Mutational analysis of a nanobody against very short patch repair endonuclease

The target was the very short patch repair endonuclease of Pseudomonadota.

Target sequence: MADIVDRATRSRMMAGIRGKDTKPEKLVRKLLHAKGYRFRFRHRSLSFRPDLVLAKHNLVVFVHGCFWHRHGGCRYATTPASRREQWLEKFARNVERDSRQIAEARRLGWRVLVIWECGVRHHADRLEELVELIEGGQTSMEWPSKPPRGALPPERCDRQHPLRLARCRR

Starting nanobody, numbered sequentially along the chain: QLQLVESGGGLVQAGGSLRLSCTASGSTYHMGWFRQGPGKEREFVAYIFTGGNDIYYADSVKGRFTISRDNAKNTLYLQMNSLKSEDTAVYYCAAGPAFYNLEFVWGKGTRVTVSS

The predicted pose of the binder on its target:
Amino acid sequence: MADIVDRATRSRMMAGIRGKDTKPEKLVRKLLHAKGYRFRFRHRSLSFRPDLVLAKHNLVVFVHGCFWHRHGGCRYATTPASRREQWLEKFARNVERDSRQIAEARRLGWRVLVIWECGVRHHADRLEELVELIEGGQTSMEWPSKPPRGALPPERCDRQHPLRLARCRR
Amino acid sequence: QLQLVESGGGLVQAGGSLRLSCTASGSTYHMGWFRQGPGKEREFVAYIFTGGNDIYYADSVKGRFTISRDNAKNTLYLQMNSLKSEDTAVYYCAAGPAFYNLEFVWGKGTRVTVSS
Repeated sequence: MADIVDRATRSRMMAGIRGKDTKPEKLVRKLLHAKGYRFRFRHRSLSFRPDLVLAKHNLVVFVHGCFWHRHGGCRYATTPASRREQWLEKFARNVERDSRQIAEARRLGWRVLVIWECGVRHHADRLEELVELIEGGQTSMEWPSKPPRGALPPERCDRQHPLRLARCRR
Repeated sequence: QLQLVESGGGLVQAGGSLRLSCTASGSTYHMGWFRQGPGKEREFVAYIFTGGNDIYYADSVKGRFTISRDNAKNTLYLQMNSLKSEDTAVYYCAAGPAFYNLEFVWGKGTRVTVSS
């Protein structure tokens, strides 16, 4: 029997997941700890500190904020309008570093799982998918398997404001 | 699996121009160009994020190179103007991260040689 959680425990887990100010890696730690997983935050074979190492499963876990790590195709991977060039530089450095660290882990024979913030915050009802990935045989995984589509709708239409009606073409 | 094929490299005199192309075998999210000069580490050149309007250039090429993409053709371009001898390198197309590939997917590269 994999993992059975009573209603009160599930409700507390869901409340913690919805914690807006909590870093997504802390949410993942709480989820995995509640499922009985043991993990560490480093391994001597790695030149970097991953978010989690599940040594029993030969698994390195990265918990990526969609904004900072540029979750491809994800509606939450927005770009601020002010200081745009500086933000894009940070994003490019992050994506390059992520690729190098993942490649290192895989070259050394580790399984790799990338957990995206959008899943942790908005799809906690699908937690069993993470357990299936950890316990399965795949060596290169991301969760959720597909990002939420599209950019957020632009805030261009205000039908209650006549001077802006011309921007509300359908 | 996603495959990337570069083309457009060649020999050009300093001050000249070249246009590199990279065709992807499927849809991608972020794409970019890297290069590796003789005896050097692979370095970042230009990157275009999902959506096409978010573009970053390395300082060494800013103002001289222009990255663009045609999503209908799954093709990435690099227009290189005012080429310098230090631009001599193998230029690699990269896509990433995509679904199922957590690291950059790389093309085989196309050689650019800038003679003085």

All structures, and the effect of each mutation on binding, were computed rather than measured.

Round 1. The nanobody received D54→E. Its aspartate had formed a salt bridge with target R84, hydrogen-bonded to T79 and rested against L88. The variant was inferior by the score and was set aside. Glutamate kept these contacts and added a bridge to target R70, but binder F44 lost target A92, so the longer side chain may have disturbed the fit elsewhere.

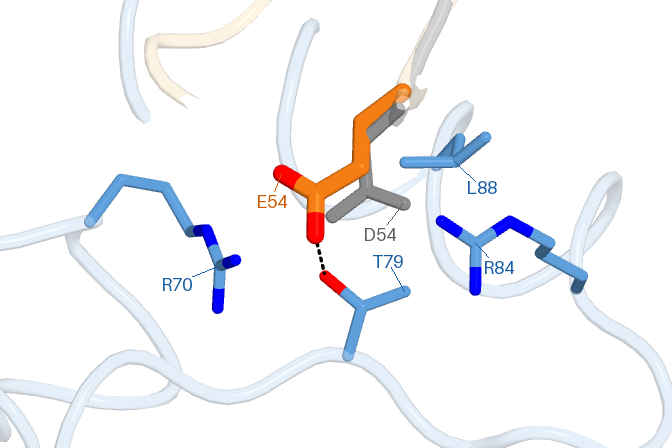
D54→E beside target R70, T79, R84 and L88, with the old side chain gray, the new one orange and target residues blue. The close-ups each come from a single predicted structure, whose polar contacts are dashed; the text goes by what most predictions agree on, which may be fewer bonds.

Round 2. F104→N replaced a ring that lay against V95, E96 and S99 of a target helix. A large predicted loss followed. No reliable binding arrangement emerged, suggesting that a small polar amide could not replace the ring's packing.

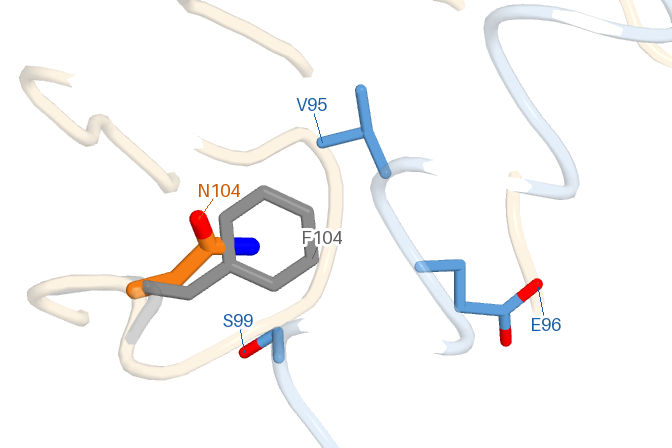
F104→N overlaid on the earlier pose, with target V95, E96 and S99.

Round 3. F99→R altered a residue in contact with target E142, S145, K146 and P147. It was predicted to destabilize the complex severely. The binder could not be placed with confidence, and a long, charged side chain may have been hard to accommodate here.

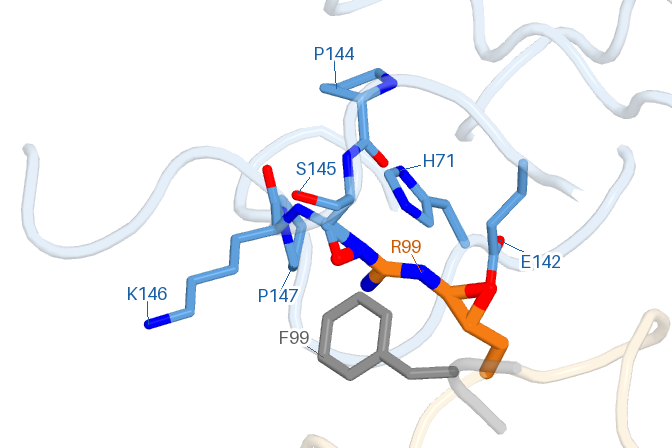
F99→R with target H71, E142 and P144 to P147.

Round 4. Y47→F + G96→A + Y100→R + F104→E were combined. Y47 had touched target V95, the Y100 backbone had bonded to E142, and F104 had covered the helix, while G96 had no steady partner. The variant was far inferior by the score. Its pose was uncertain; a carboxylate near target E96 was a plausible cause, though not an isolated one.

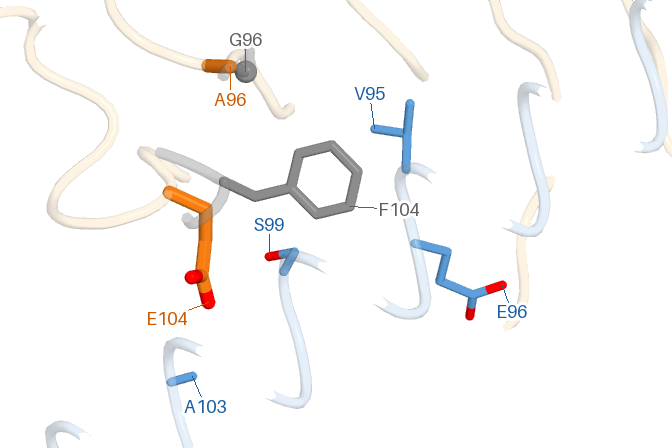
F104→E + G96→A overlaid on the earlier pose, with target V95, E96, S99 and A103.

Round 5. Y100→N changed a residue that held target E142 through a backbone hydrogen bond. The result was a predicted gain, and the variant replaced the starting sequence as the working design. Asparagine kept the same bond, so the ring seemed dispensable, but the contacts did not explain the improvement.

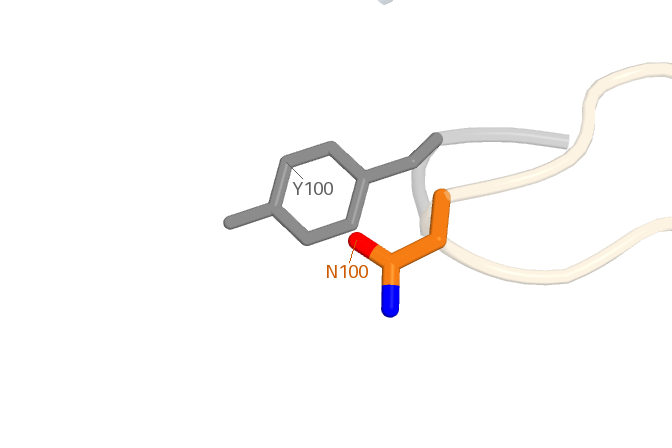
Y100→N, with no target residue near enough to be drawn.

Round 6. In T50→H + I55→A + N100→Y + L102→M, the first two positions had only grazed the target. N100 had bonded to target E142, and L102 had nestled among target I102, V114, S140, M141 and E142. The predicted loss was large. Methionine merely brushed S140, and binder F34 and F44 lost their helix contacts. Reduced packing and the return of Y100 probably both contributed.

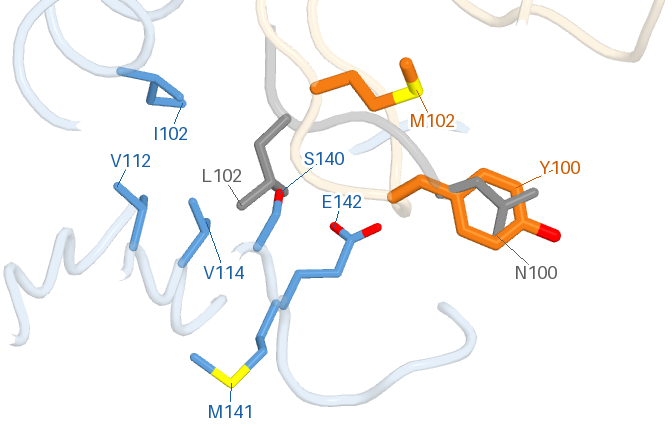
L102→M + N100→Y with target I102, V112, V114 and S140 to E142.

Round 7. A98→I enlarged a residue that lightly touched target E142. It proved far inferior by the score. Isoleucine found no steady partner, the binder shifted, and its F104 lost target E96, suggesting that the loop could not take a branched side chain here without moving.

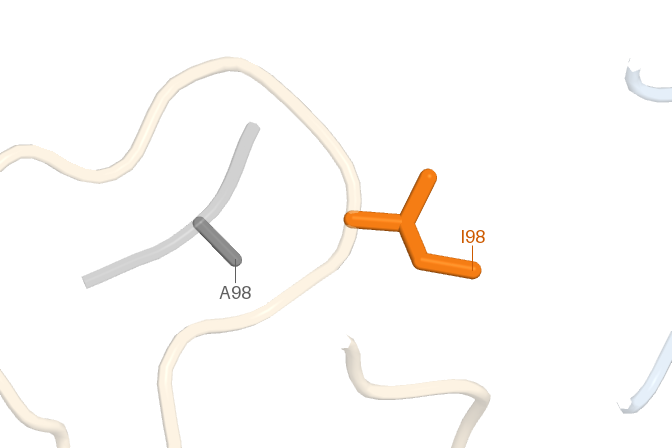
A98→I, with the earlier binder overlaid on the new pose.

Round 8. L102→N replaced the leucine seated against target I102 and the strand residues V114 and S140 to E142. Strong destabilization was predicted. Asparagine made only a hydrogen bond to target S140, and the pose moved. This partly hydrophobic surface apparently required more nonpolar bulk.

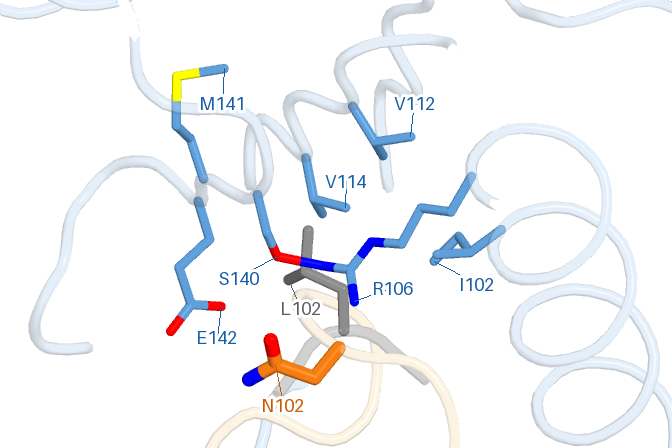
L102→N with target I102, R106, V114 and S140 to E142.

Round 9. D54→E was applied to the working design carrying N100, where aspartate still engaged target T79, R84 and L88. It again gave a predicted loss. The additional bridge to target R70 reappeared, while binder F44 lost target E96. In both backgrounds, the shorter acid seemed to fit the wider interface better.

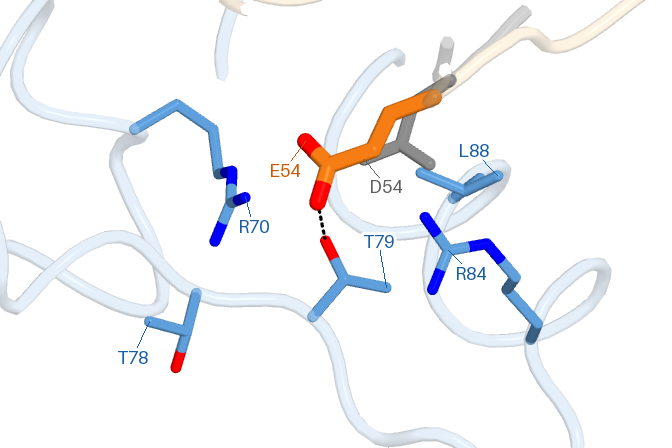
D54→E with target R70, T78, T79, R84 and L88.

Round 10. N53→G + P97→R + F99→P + F104→S came next. N53 and F99 had only marginal contacts, whereas P97 and F104 both leaned on target V95. The combination was far inferior by the score and yielded no dependable pose. Removal of the F104 ring was a likely contributor, although relocating a proline could also have reshaped the loop.

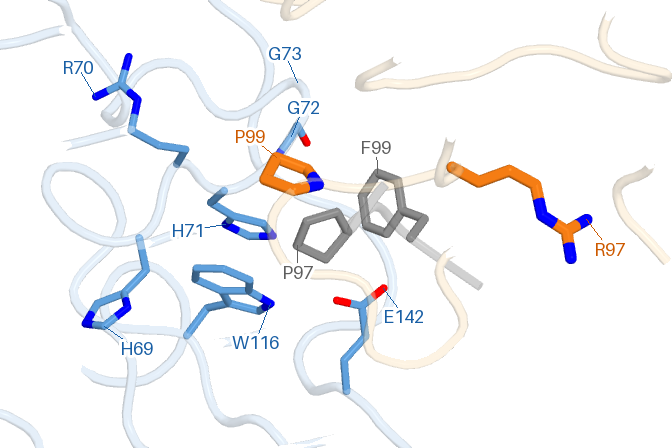
F99→P + P97→R overlaid on the earlier pose, with target H69 to G73, W116 and E142.

Round 11. G96→E added a side chain where glycine had just reached target V95. A large predicted loss resulted. With no reliable pose the cause remained uncertain, but a negative charge may have suited neither V95 nor the nearby backbone carbonyls of the target.

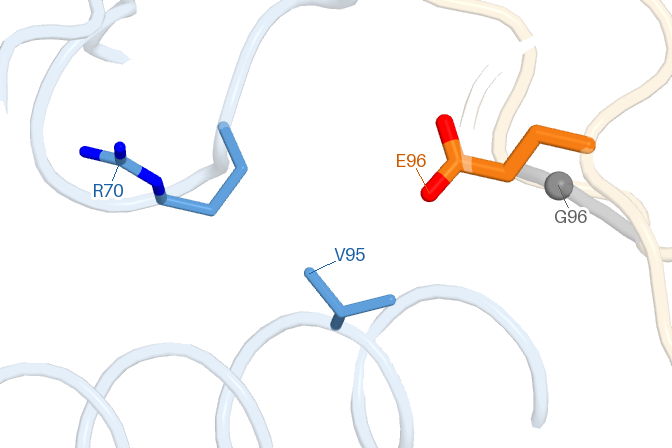
G96→E overlaid on the earlier pose, with target R70 and V95.

Round 12. G96→R changed the same glycine beside target V95. It was predicted to stabilize the complex and joined the working design. Arginine hydrogen-bonded to the backbone of target H69 and R70, and binder N101 gained bonds to G72 and E142. Unlike glutamate, arginine could donate hydrogen bonds to this target loop, which probably explained the contrast.

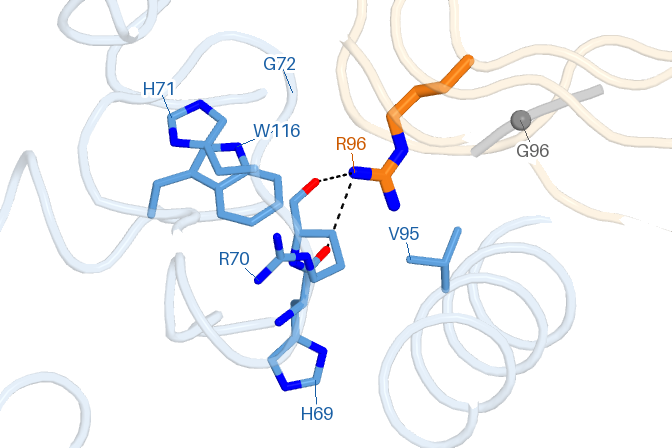
G96→R with target H69 to G72, V95 and W116.

Round 13. N53→G removed a side chain that skimmed target P153 and P154. The variant was superior by the score and was carried forward. Glycine made only a glancing contact with target E155, which did not account for the gain; greater backbone freedom was one possibility.

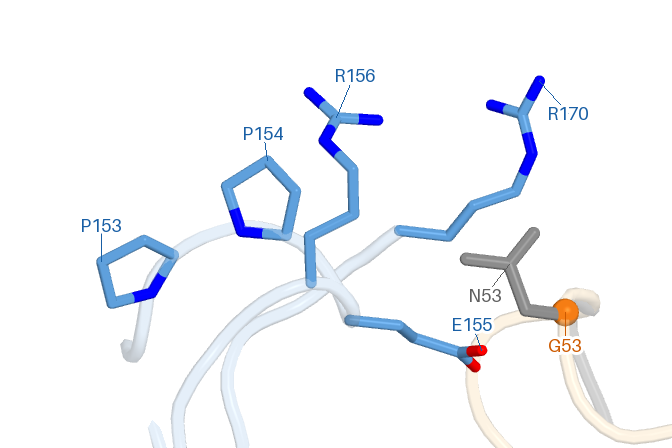
N53→G with target P153 to R156 and R170.

Round 14. Y56→I exchanged a ring lying on target E89 and A92 for a branched aliphatic group. The outcome was a predicted loss. Isoleucine met target E85 and L88 instead, and binder F44 lost A92 and E96. The broader tyrosine probably supported a better fit along this helix.

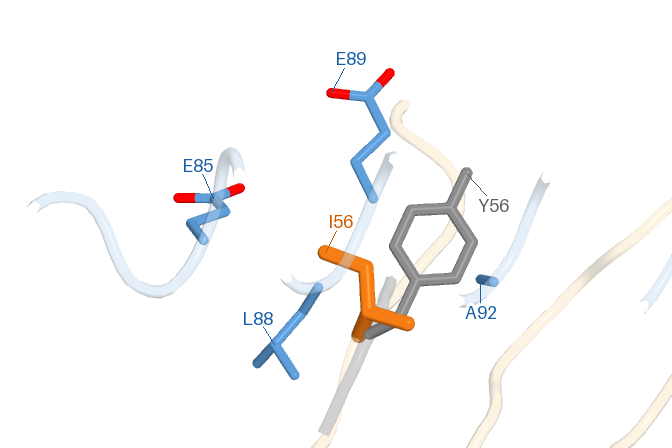
Y56→I with target E85, L88, E89 and A92.

Round 15. F104→S was tested alone, at the residue that covered target V95, E96 and S99 and bonded to S99 through its backbone. It was predicted to destabilize the complex greatly. Serine retained the hydrogen bond but none of the packing, implying, with round 2, that the ring was what mattered.

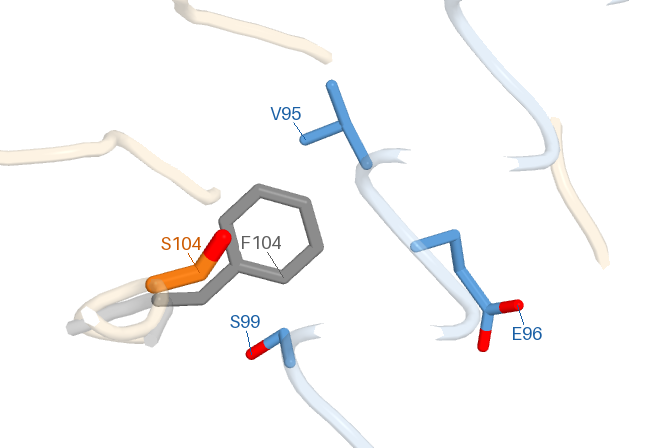
F104→S with target V95, E96 and S99.

Round 16. G53→N + R96→I + F99→G + L102→W were introduced together. G53 and F99 had scarcely met the target, R96 had bonded to its H69 and R70 backbone, and L102 had lain on its strands. A predicted gain made this the working design. Tryptophan packed against target H71 and W116 and hydrogen-bonded to E142, while the other new residues made only faint contact. The large indole, with its NH donor, may have outweighed the lost arginine bonds, but no variant isolated its effect.

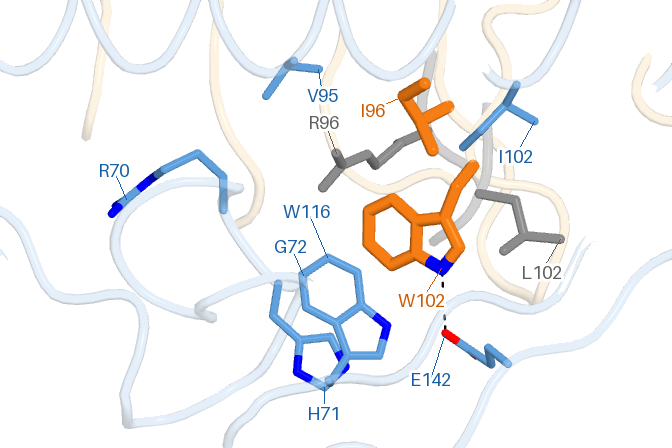
L102→W + R96→I with target R70, H71, V95, I102, W116 and E142.

Round 17. The mutations were H30→Y + Y47→F + N100→S + F104→Y. H30 had bonded to the target R70 backbone and N100 to S140, while Y47 and F104 rested on the helix around V95. The variant was far inferior by the score. No trustworthy pose was found; crowding by either new tyrosine was conceivable, but the effects could not be separated.

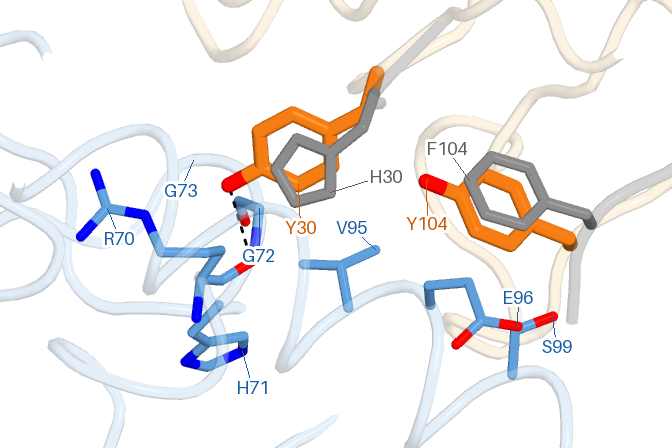
H30→Y + F104→Y with target R70 to G73, V95, E96 and S99.

Round 18. In Y29→F + Y56→L + I96→L + N100→G, Y29 had touched target G72, and Y56 had spanned E85, L88 and E89. I96 had grazed target V95, and N100 had bonded to S140 while contacting M141 and E142. A predicted loss ensued. F29 kept its contact and L96 remained marginal, but L56 lost target E85 and G100 gave up the bonds to S140, either of which could have been responsible.

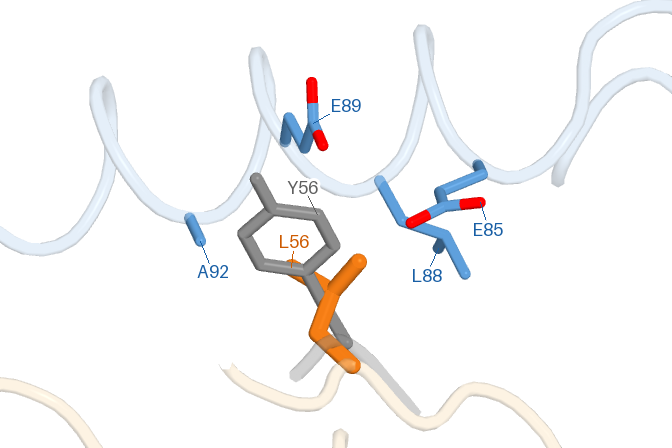
Y56→L with target E85, L88, E89 and A92.

The best design overall was that of round 16, which was far superior to the start by the score. Its net mutations were G96→I + F99→G + Y100→N + L102→W.

Final sequence: QLQLVESGGGLVQAGGSLRLSCTASGSTYHMGWFRQGPGKEREFVAYIFTGGNDIYYADSVKGRFTISRDNAKNTLYLQMNSLKSEDTAVYYCAAIPAGNNWEFVWGKGTRVTVSS

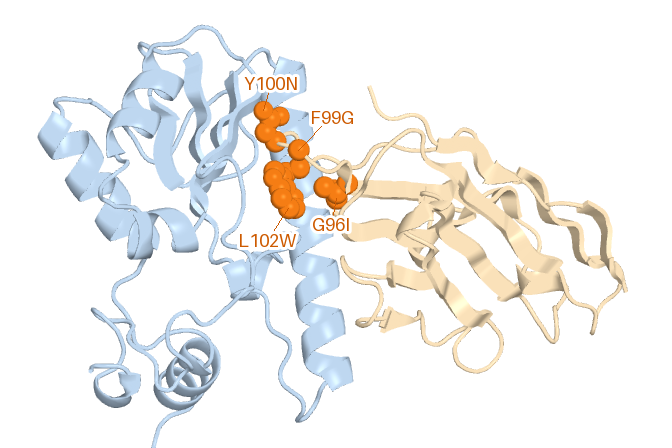
The final complex, with the target pale blue, the binder pale orange and side chains differing from the start as orange spheres.

Taken together, the predictions favored a binder with two hydrophobic anchors: F104 on the target helix at V95, E96 and S99, and a bulky residue at position 102 against the strands, either leucine or, in the best combination, tryptophan reaching H71 and W116. Around these they preferred the short acid D54 beside target R84, aromatic Y56 along the helix, and asparagine over tyrosine at position 100. Binder H30, Y47 and F49 also lined the interface but were never varied alone. Position 96 accepted arginine or, alongside other mutations, isoleucine, and the best design did without the F99 ring. The predictions disfavored small polar residues at either anchor, glutamate at 54 or 96, isoleucine at 56 or 98, and arginine at 99.